Q: The target is a bacterial PIN-family protein, the putative toxin of a toxin-antitoxin system.

Target sequence: MKVIIDTNVLLSAAWKDKTPEEVVLWILSQDDWEWVVSEDILTEYREVIHREKFGLDSEILDRWETIIRELTTLIDINIDIEFPRDKRDAKFLACALISQADYFITGDKDFSEAKKIINTTVISVSAFKNLVIQK

Starting minibinder: DKLLRVLRKMRRKAIRRVIDYILENGFDKYDPILKRYLKKVRELAKLVEKQAAIEKKKKKKKKKKKGGKHQ

Here is the predicted structure of the unmutated complex.
């Protein structure tokens, strides 16, 4: 199983929000699950968690920097995919297509119900906990 | 093919050991036990990368052979 995690879910996990942190760590603790990323996604992750306005503690930053650098699975995106909409969504769509990700986990505010991007199930972090983890 | 799949599985198991350790003991970047577990993940990641490059070259060779048969 391959999972893509939206940057806002990572940020919520870094702030120790219970459900986002629990979901991310559960995925990494499963032998048959992978947290997949691209270079563009890693760049966004690092940029967002280091923003001064979020004020994350240096110990928390060290922990999550180690996790995203060492414990994710890097996917080589060598296709130039043009999306007519938002470039932010483009990197996640490209990663989902190339990796054949099973899930894309987003924040609860960004969702009212599960959707699909081709073969990727777009799901909220709360729904993932209730439907996939607690299954 | 088979080797790449085995190496990827070994890396996922090594990642699980890191996470289980952090959940039980907390994260401390100076912890020598945590450093050893992270080192294993890095070593397996390098092996996966090396084997993936070999498999990519093999697929390119097979594609060239099939393309040449159309003439």

A: Every structure and binding outcome here is computed from predicted interfaces, not measured.

Q: What happens to the binder with I15F, L23Y and F27L?

A: It is far less likely to bind, by the model, than the starting design, our first reference. Ile15 in the binder's first helix rests against target Leu28 and Leu71, while its Leu23 only grazes target Leu25. Phe27, in the binder's loop, lies on target Asp62, Arg63 and Thr66. The variant has no reliable placement. Crowding at 15 or lost coverage at 27 could be responsible.

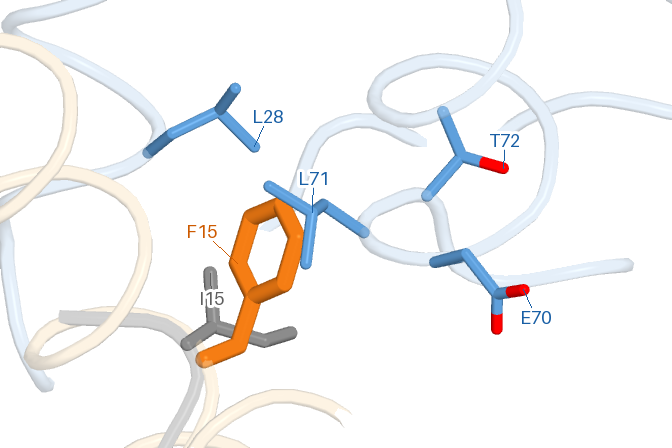
I15F overlaid on the earlier pose near target Leu28 and Leu71, with the old side chain gray, the new one orange and target residues blue. Dashes in these pictures mark polar contacts in a single prediction; only those that persist from model to model count as bonds in the text.

Q: How about R16H with D20F?

A: Predicted binding becomes much less likely, with no convincing pose. In the reference, binder Arg16 contacts target Ser29 and forms a salt bridge with target Asp31; binder Asp20 just brushes that serine. Histidine is shorter and mostly uncharged, so it probably cannot maintain the bridge, though the bulky phenylalanine may also contribute.

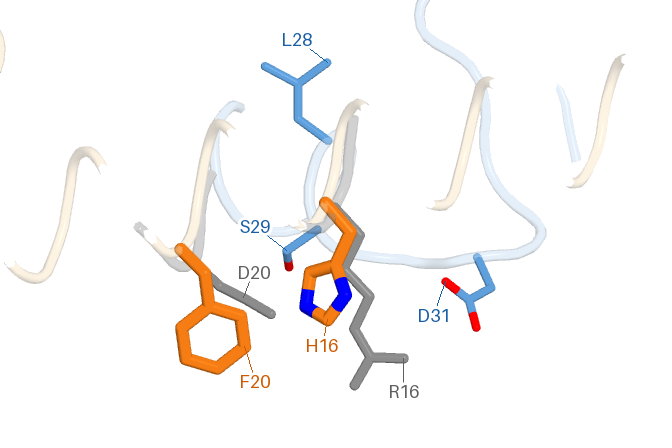
R16H and D20F beside target Leu28, Ser29 and Asp31.

Q: And R11S, I15S and R42L?

A: The model makes this variant far less likely to bind and cannot dock it confidently. Binder Arg11 normally hydrogen-bonds to target Thr73 and the backbone of target Glu70 and Thr72. Arg42, on the binder's second helix, pairs with Glu70. Serine lacks arginine's reach and isoleucine's hydrophobic surface, and leucine has no charge, so any of the three could matter.

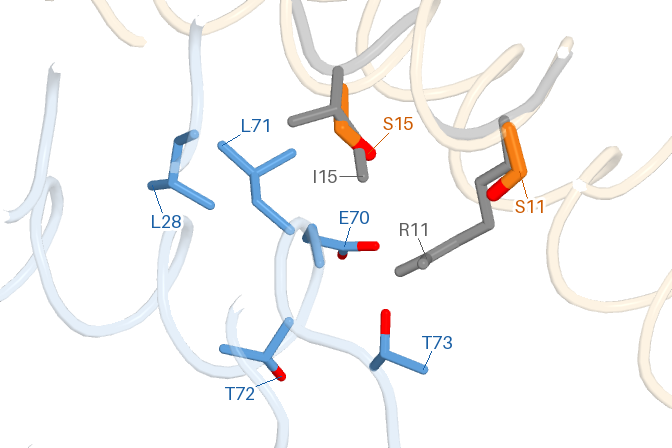
R11S and I15S overlaid on the earlier pose near target Leu28 and Glu70 through Thr73.

Q: What do I15V, I19V and Y21H do?

A: They make the design more likely to bind, by the model, and all three carry forward into a new reference. Binder Val15 keeps isoleucine's contacts with target Leu28 and Leu71. Binder position 19 shifts from those two leucines to target Leu25, Leu28 and Ser29, and binder Val41 loses touch with Leu71. Neither residue at 21 makes a lasting contact. Valine is still branched and hydrophobic but one carbon smaller, which may let the helix settle better, although no single mutation can take the credit.

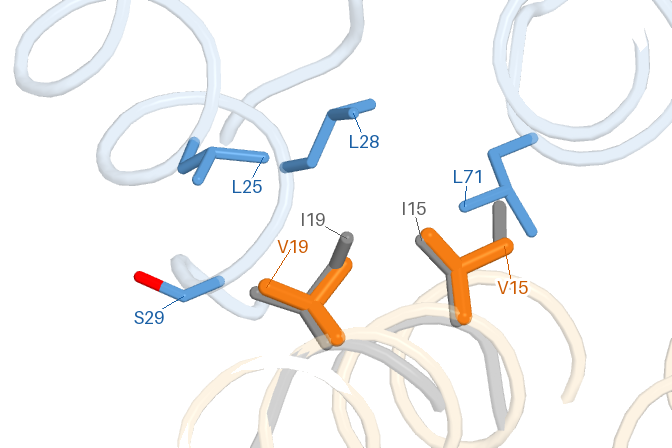
I19V and I15V against target Leu25, Leu28, Ser29 and Leu71.

Q: From there, what about R16K and R42Q?

A: The variant is less likely to bind, by the model, so the reference stays. Binder Lys16 still touches target Ser29 but loses arginine's hydrogen bond to that backbone and its salt bridge with target Asp31. Binder Gln42 stays against target Glu70, with a hydrogen bond replacing the salt bridge. A new contact between binder Lys13 and Asp31 apparently does not make up for two lost charge pairs.

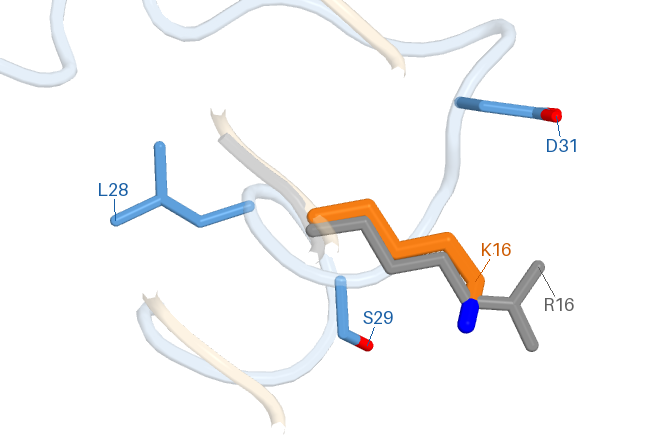
R16K near target Leu28, Ser29 and Asp31.

Q: Suppose the valines change, with V15Y and V19W?

A: The predicted chance of binding falls steeply, and no dependable complex emerges. Between them, these binder valines cover target Leu25, Leu28, Ser29 and Leu71. Aromatic rings are also hydrophobic, but they probably need more room than this close packing allows.

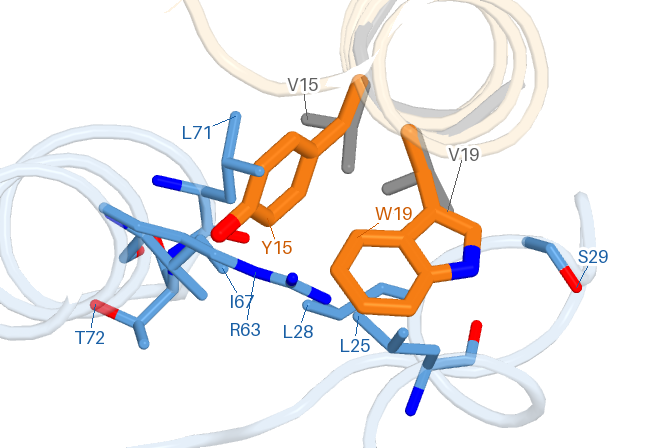
V19W and V15Y overlaid on the earlier pose near target Leu25, Leu28, Ser29 and Leu71.

Q: How does the combination of V15A, R16H and R42K fare?

A: It is much less likely to bind, by the model, and its position on the target is uncertain. Alanine offers less surface to target Leu28 and Leu71, and histidine is a poor charge partner for target Asp31. Lysine stays positive for target Glu70 but lacks arginine's broad hydrogen-bonding tip. Their separate effects are unknown.

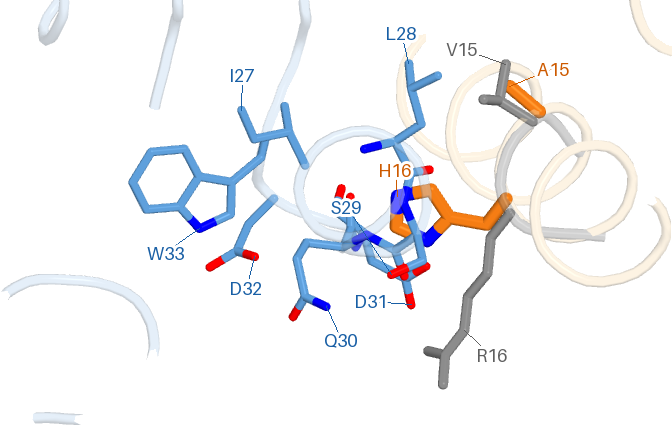
R16H and V15A overlaid on the earlier pose near target Leu28, Ser29 and Asp31.

Q: What follows from R11A, R16T and I22W?

A: Binding is far less likely in the prediction, which finds no trustworthy pose. Binder Ala11 has no side-chain donors for the target's Glu70, Thr72 and Thr73, and binder Thr16 cannot form a salt bridge with target Asp31. Those losses seem sufficient, but tryptophan also adds bulk where binder Ile22 merely skims target Arg63.

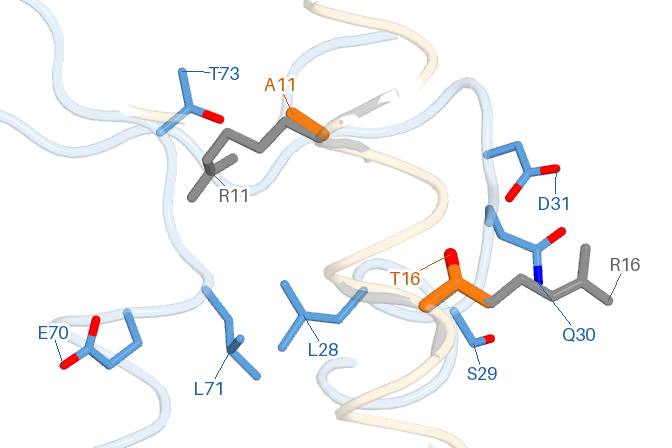
R16T and R11A overlaid on the earlier pose near target Ser29, Asp31, Glu70 and Thr73.

Q: And R16Q paired with F27L?

A: By the model, this pair leaves the design far less likely to bind, without a settled placement. Glutamine can hydrogen-bond but brings no charge to target Asp31. Leucine lacks the flat ring that binder Phe27 spreads over target Asp62, Arg63 and Thr66. Both contact regions may weaken together.

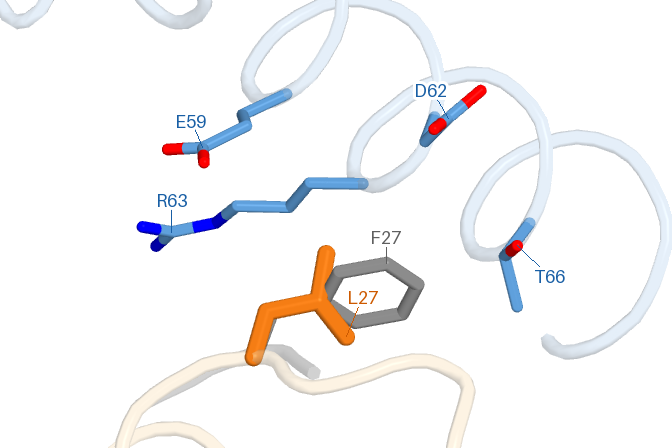
F27L overlaid on the earlier pose near target Asp62, Arg63 and Thr66.

Q: What about R12A, V18T and R42A?

A: The model rates binding much less likely and gives no credible arrangement. In the reference, binder Arg12 lies against target Asp31 and Glu34, hydrogen-bonding to the former's backbone and forming a salt bridge with the latter. Alanine can make neither bond, nor can it replace binder Arg42's bridge to target Glu70. Threonine matches binder Val18's shape but would present a hydroxyl to the nonpolar target Leu71.

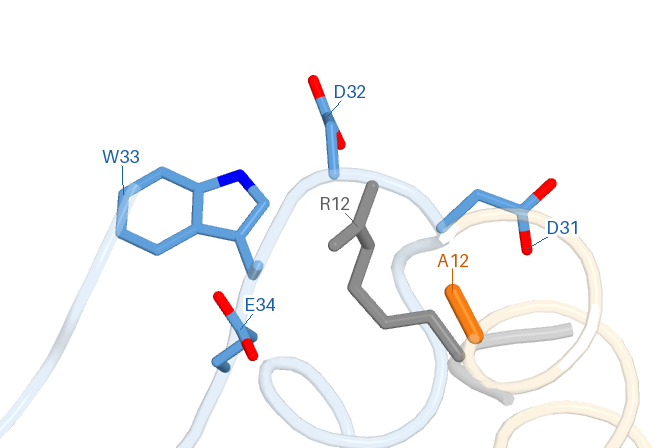
R12A overlaid on the earlier pose near target Asp31 and Glu34.

Q: What is the result of R11H and F27Y?

A: This variant is far less likely to bind, by the model, although it keeps a pose. Binder Tyr27 retains the contacts with target Asp62, Arg63 and Thr66 and adds a hydrogen bond to Thr66, while binder Val41 returns to target Leu71. Binder His11, however, makes no consistent contact, giving up arginine's bonds to target Glu70, Thr72 and Thr73. That loss is the likelier cause, though tyrosine is not tested alone.

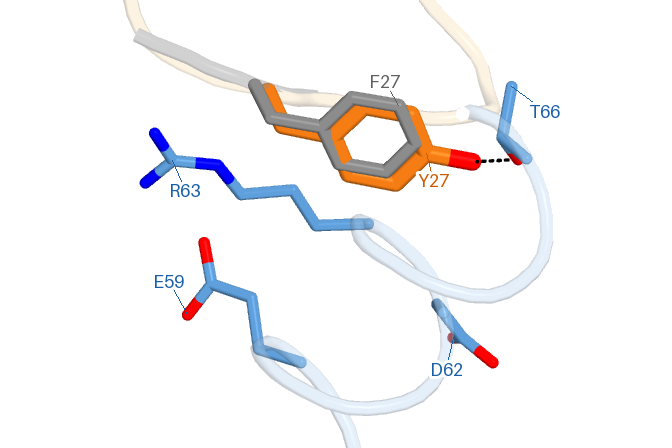
F27Y beside target Asp62, Arg63 and Thr66.

Q: How do R12H, R16L and F27E work out?

A: They sharply lower the predicted likelihood of binding, and the docking becomes unreliable. The binder loses the arginines that pair with target Glu34 and Asp31. Its loop also trades a ring for a negative charge near target Asp62, which could add repulsion.

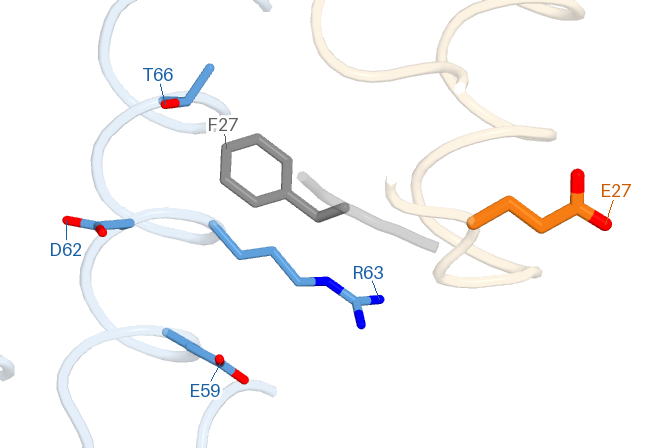
F27E overlaid on the earlier pose near target Glu59, Asp62, Arg63 and Thr66.

Q: What comes of A45T and L47K?

A: The design becomes more likely to bind, by the model, and is the new reference, with both mutations kept. Neither position, on the binder's second helix, steadily touches the target before or after. Farther along, binder Lys56 gains a salt bridge with target Asp76. A subtle shift of the helix might allow this, but the contacts do not show how either mutation helps.

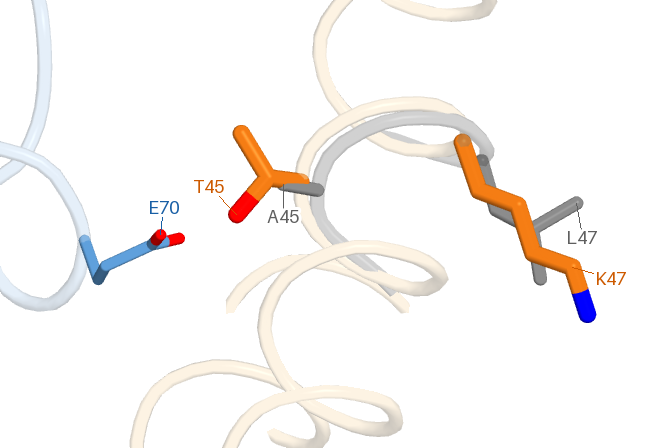
A45T and L47K with target Glu70.

Q: On that background, what about K29Y, R42S and E49N?

A: Predicted binding is far less likely, with no well-defined complex. Lys29 in the binder's loop forms a salt bridge with target Asp62, as binder Arg42 does with target Glu70, and neutral replacements can make neither. Binder Glu49 has no regular partner on the target, so the missing bridges are the more plausible explanation.

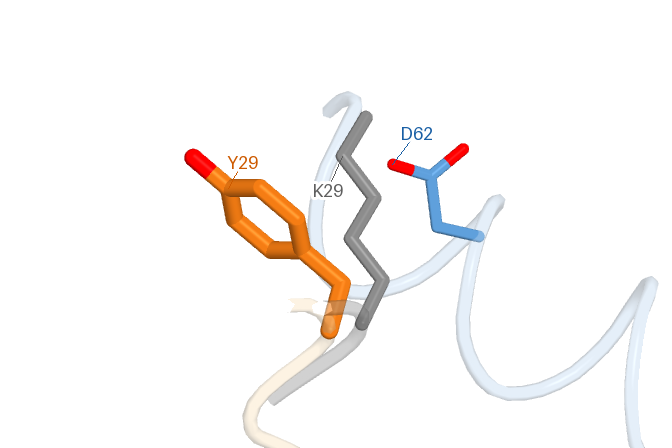
K29Y overlaid on the earlier pose near target Asp62.

Q: And V6M, K39A and K58R?

A: The variant is about as likely to bind as the reference, by the model, and is not carried forward. None of these binder positions holds a steady target contact with either side chain, which probably explains the tolerance.

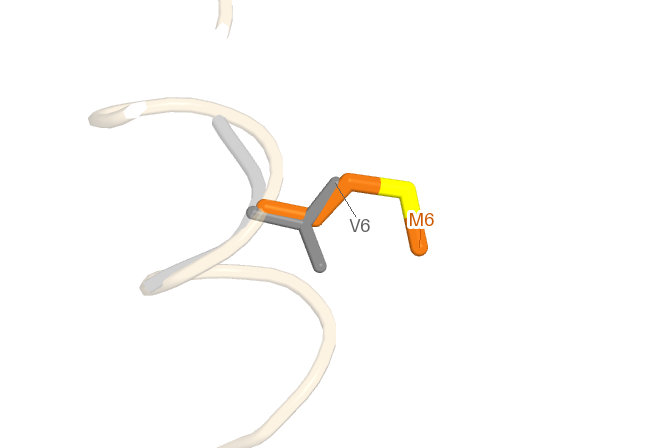
V6M, with no target residue close enough to be drawn.

Q: What happens with R11L, F27Q and K29Y?

A: The model finds the design much less likely to bind and cannot place it with confidence. Leucine cannot reproduce binder Arg11's hydrogen bonds around target Thr72. In the binder's loop, glutamine removes the ring lying on target Arg63 and Thr66, and tyrosine removes the charge facing target Asp62. The blame cannot be divided among them.

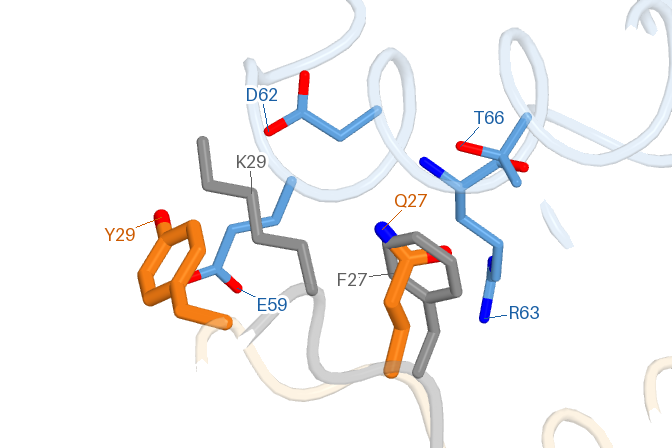
F27Q and K29Y overlaid on the earlier pose near target Asp62, Arg63 and Thr66.

Q: How about L23K with K59E?

A: The predicted likelihood of binding is essentially unchanged, so the reference stands. Binder Leu23 rests on target Leu25, whereas lysine only brushes Leu25 and Ser29, suggesting a dispensable contact. Binder position 59 has no stable target contact with either charge.

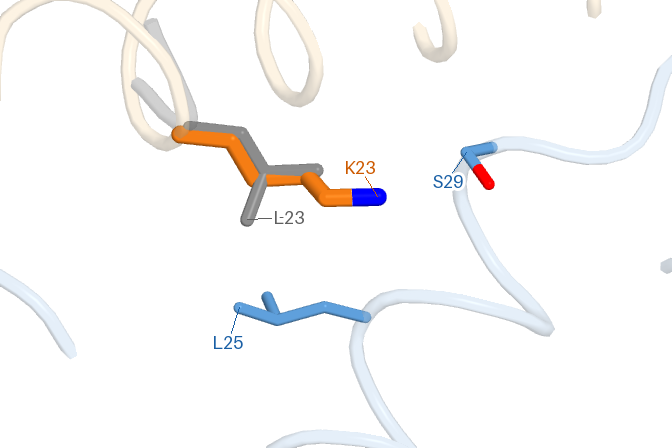
L23K near target Leu25 and Ser29.

Q: Which design is best overall?

A: The one carrying I15V, I19V, Y21H, A45T and L47K. By the model, it is far more likely to bind than the starting design, and its interface is confidently predicted.

Final sequence: DKLLRVLRKMRRKAVRRVVDHILENGFDKYDPILKRYLKKVRELTKKVEKQAAIEKKKKKKKKKKKGGKHQ

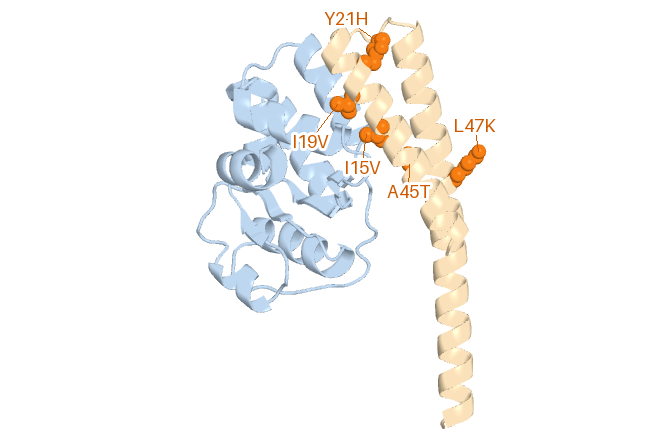
The final complex, with the target pale blue, the binder pale orange and side chains that differ from the start as orange spheres.

Q: What does this target want from a binder?

A: The predictions favor compact hydrophobic side chains surrounded by long, positive ones. Binder Val15, Val18, Val19 and Val41 cover the target patch formed by Leu25, Leu28 and Leu71. An aromatic ring at binder 27 lies over target Asp62, Arg63 and Thr66, with binder Leu38 against Thr66 and Glu70.

Around them, binder Arg11 hydrogen-bonds to target Thr73 and the nearby backbone. Binder Arg12, Arg16, Lys29, Arg42 and Lys56 pair with target Glu34, Asp31, Asp62, Glu70 and Asp76, respectively.

The predictions argue against large rings at binder 15 and 19, very small residues at 15, losing the ring at 27, and shortening or neutralizing the contacting arginines or Lys29. Binder positions 6, 23, 39, 58 and 59 appear more forgiving. Because every variant combines mutations, these preferences for individual positions remain inferences.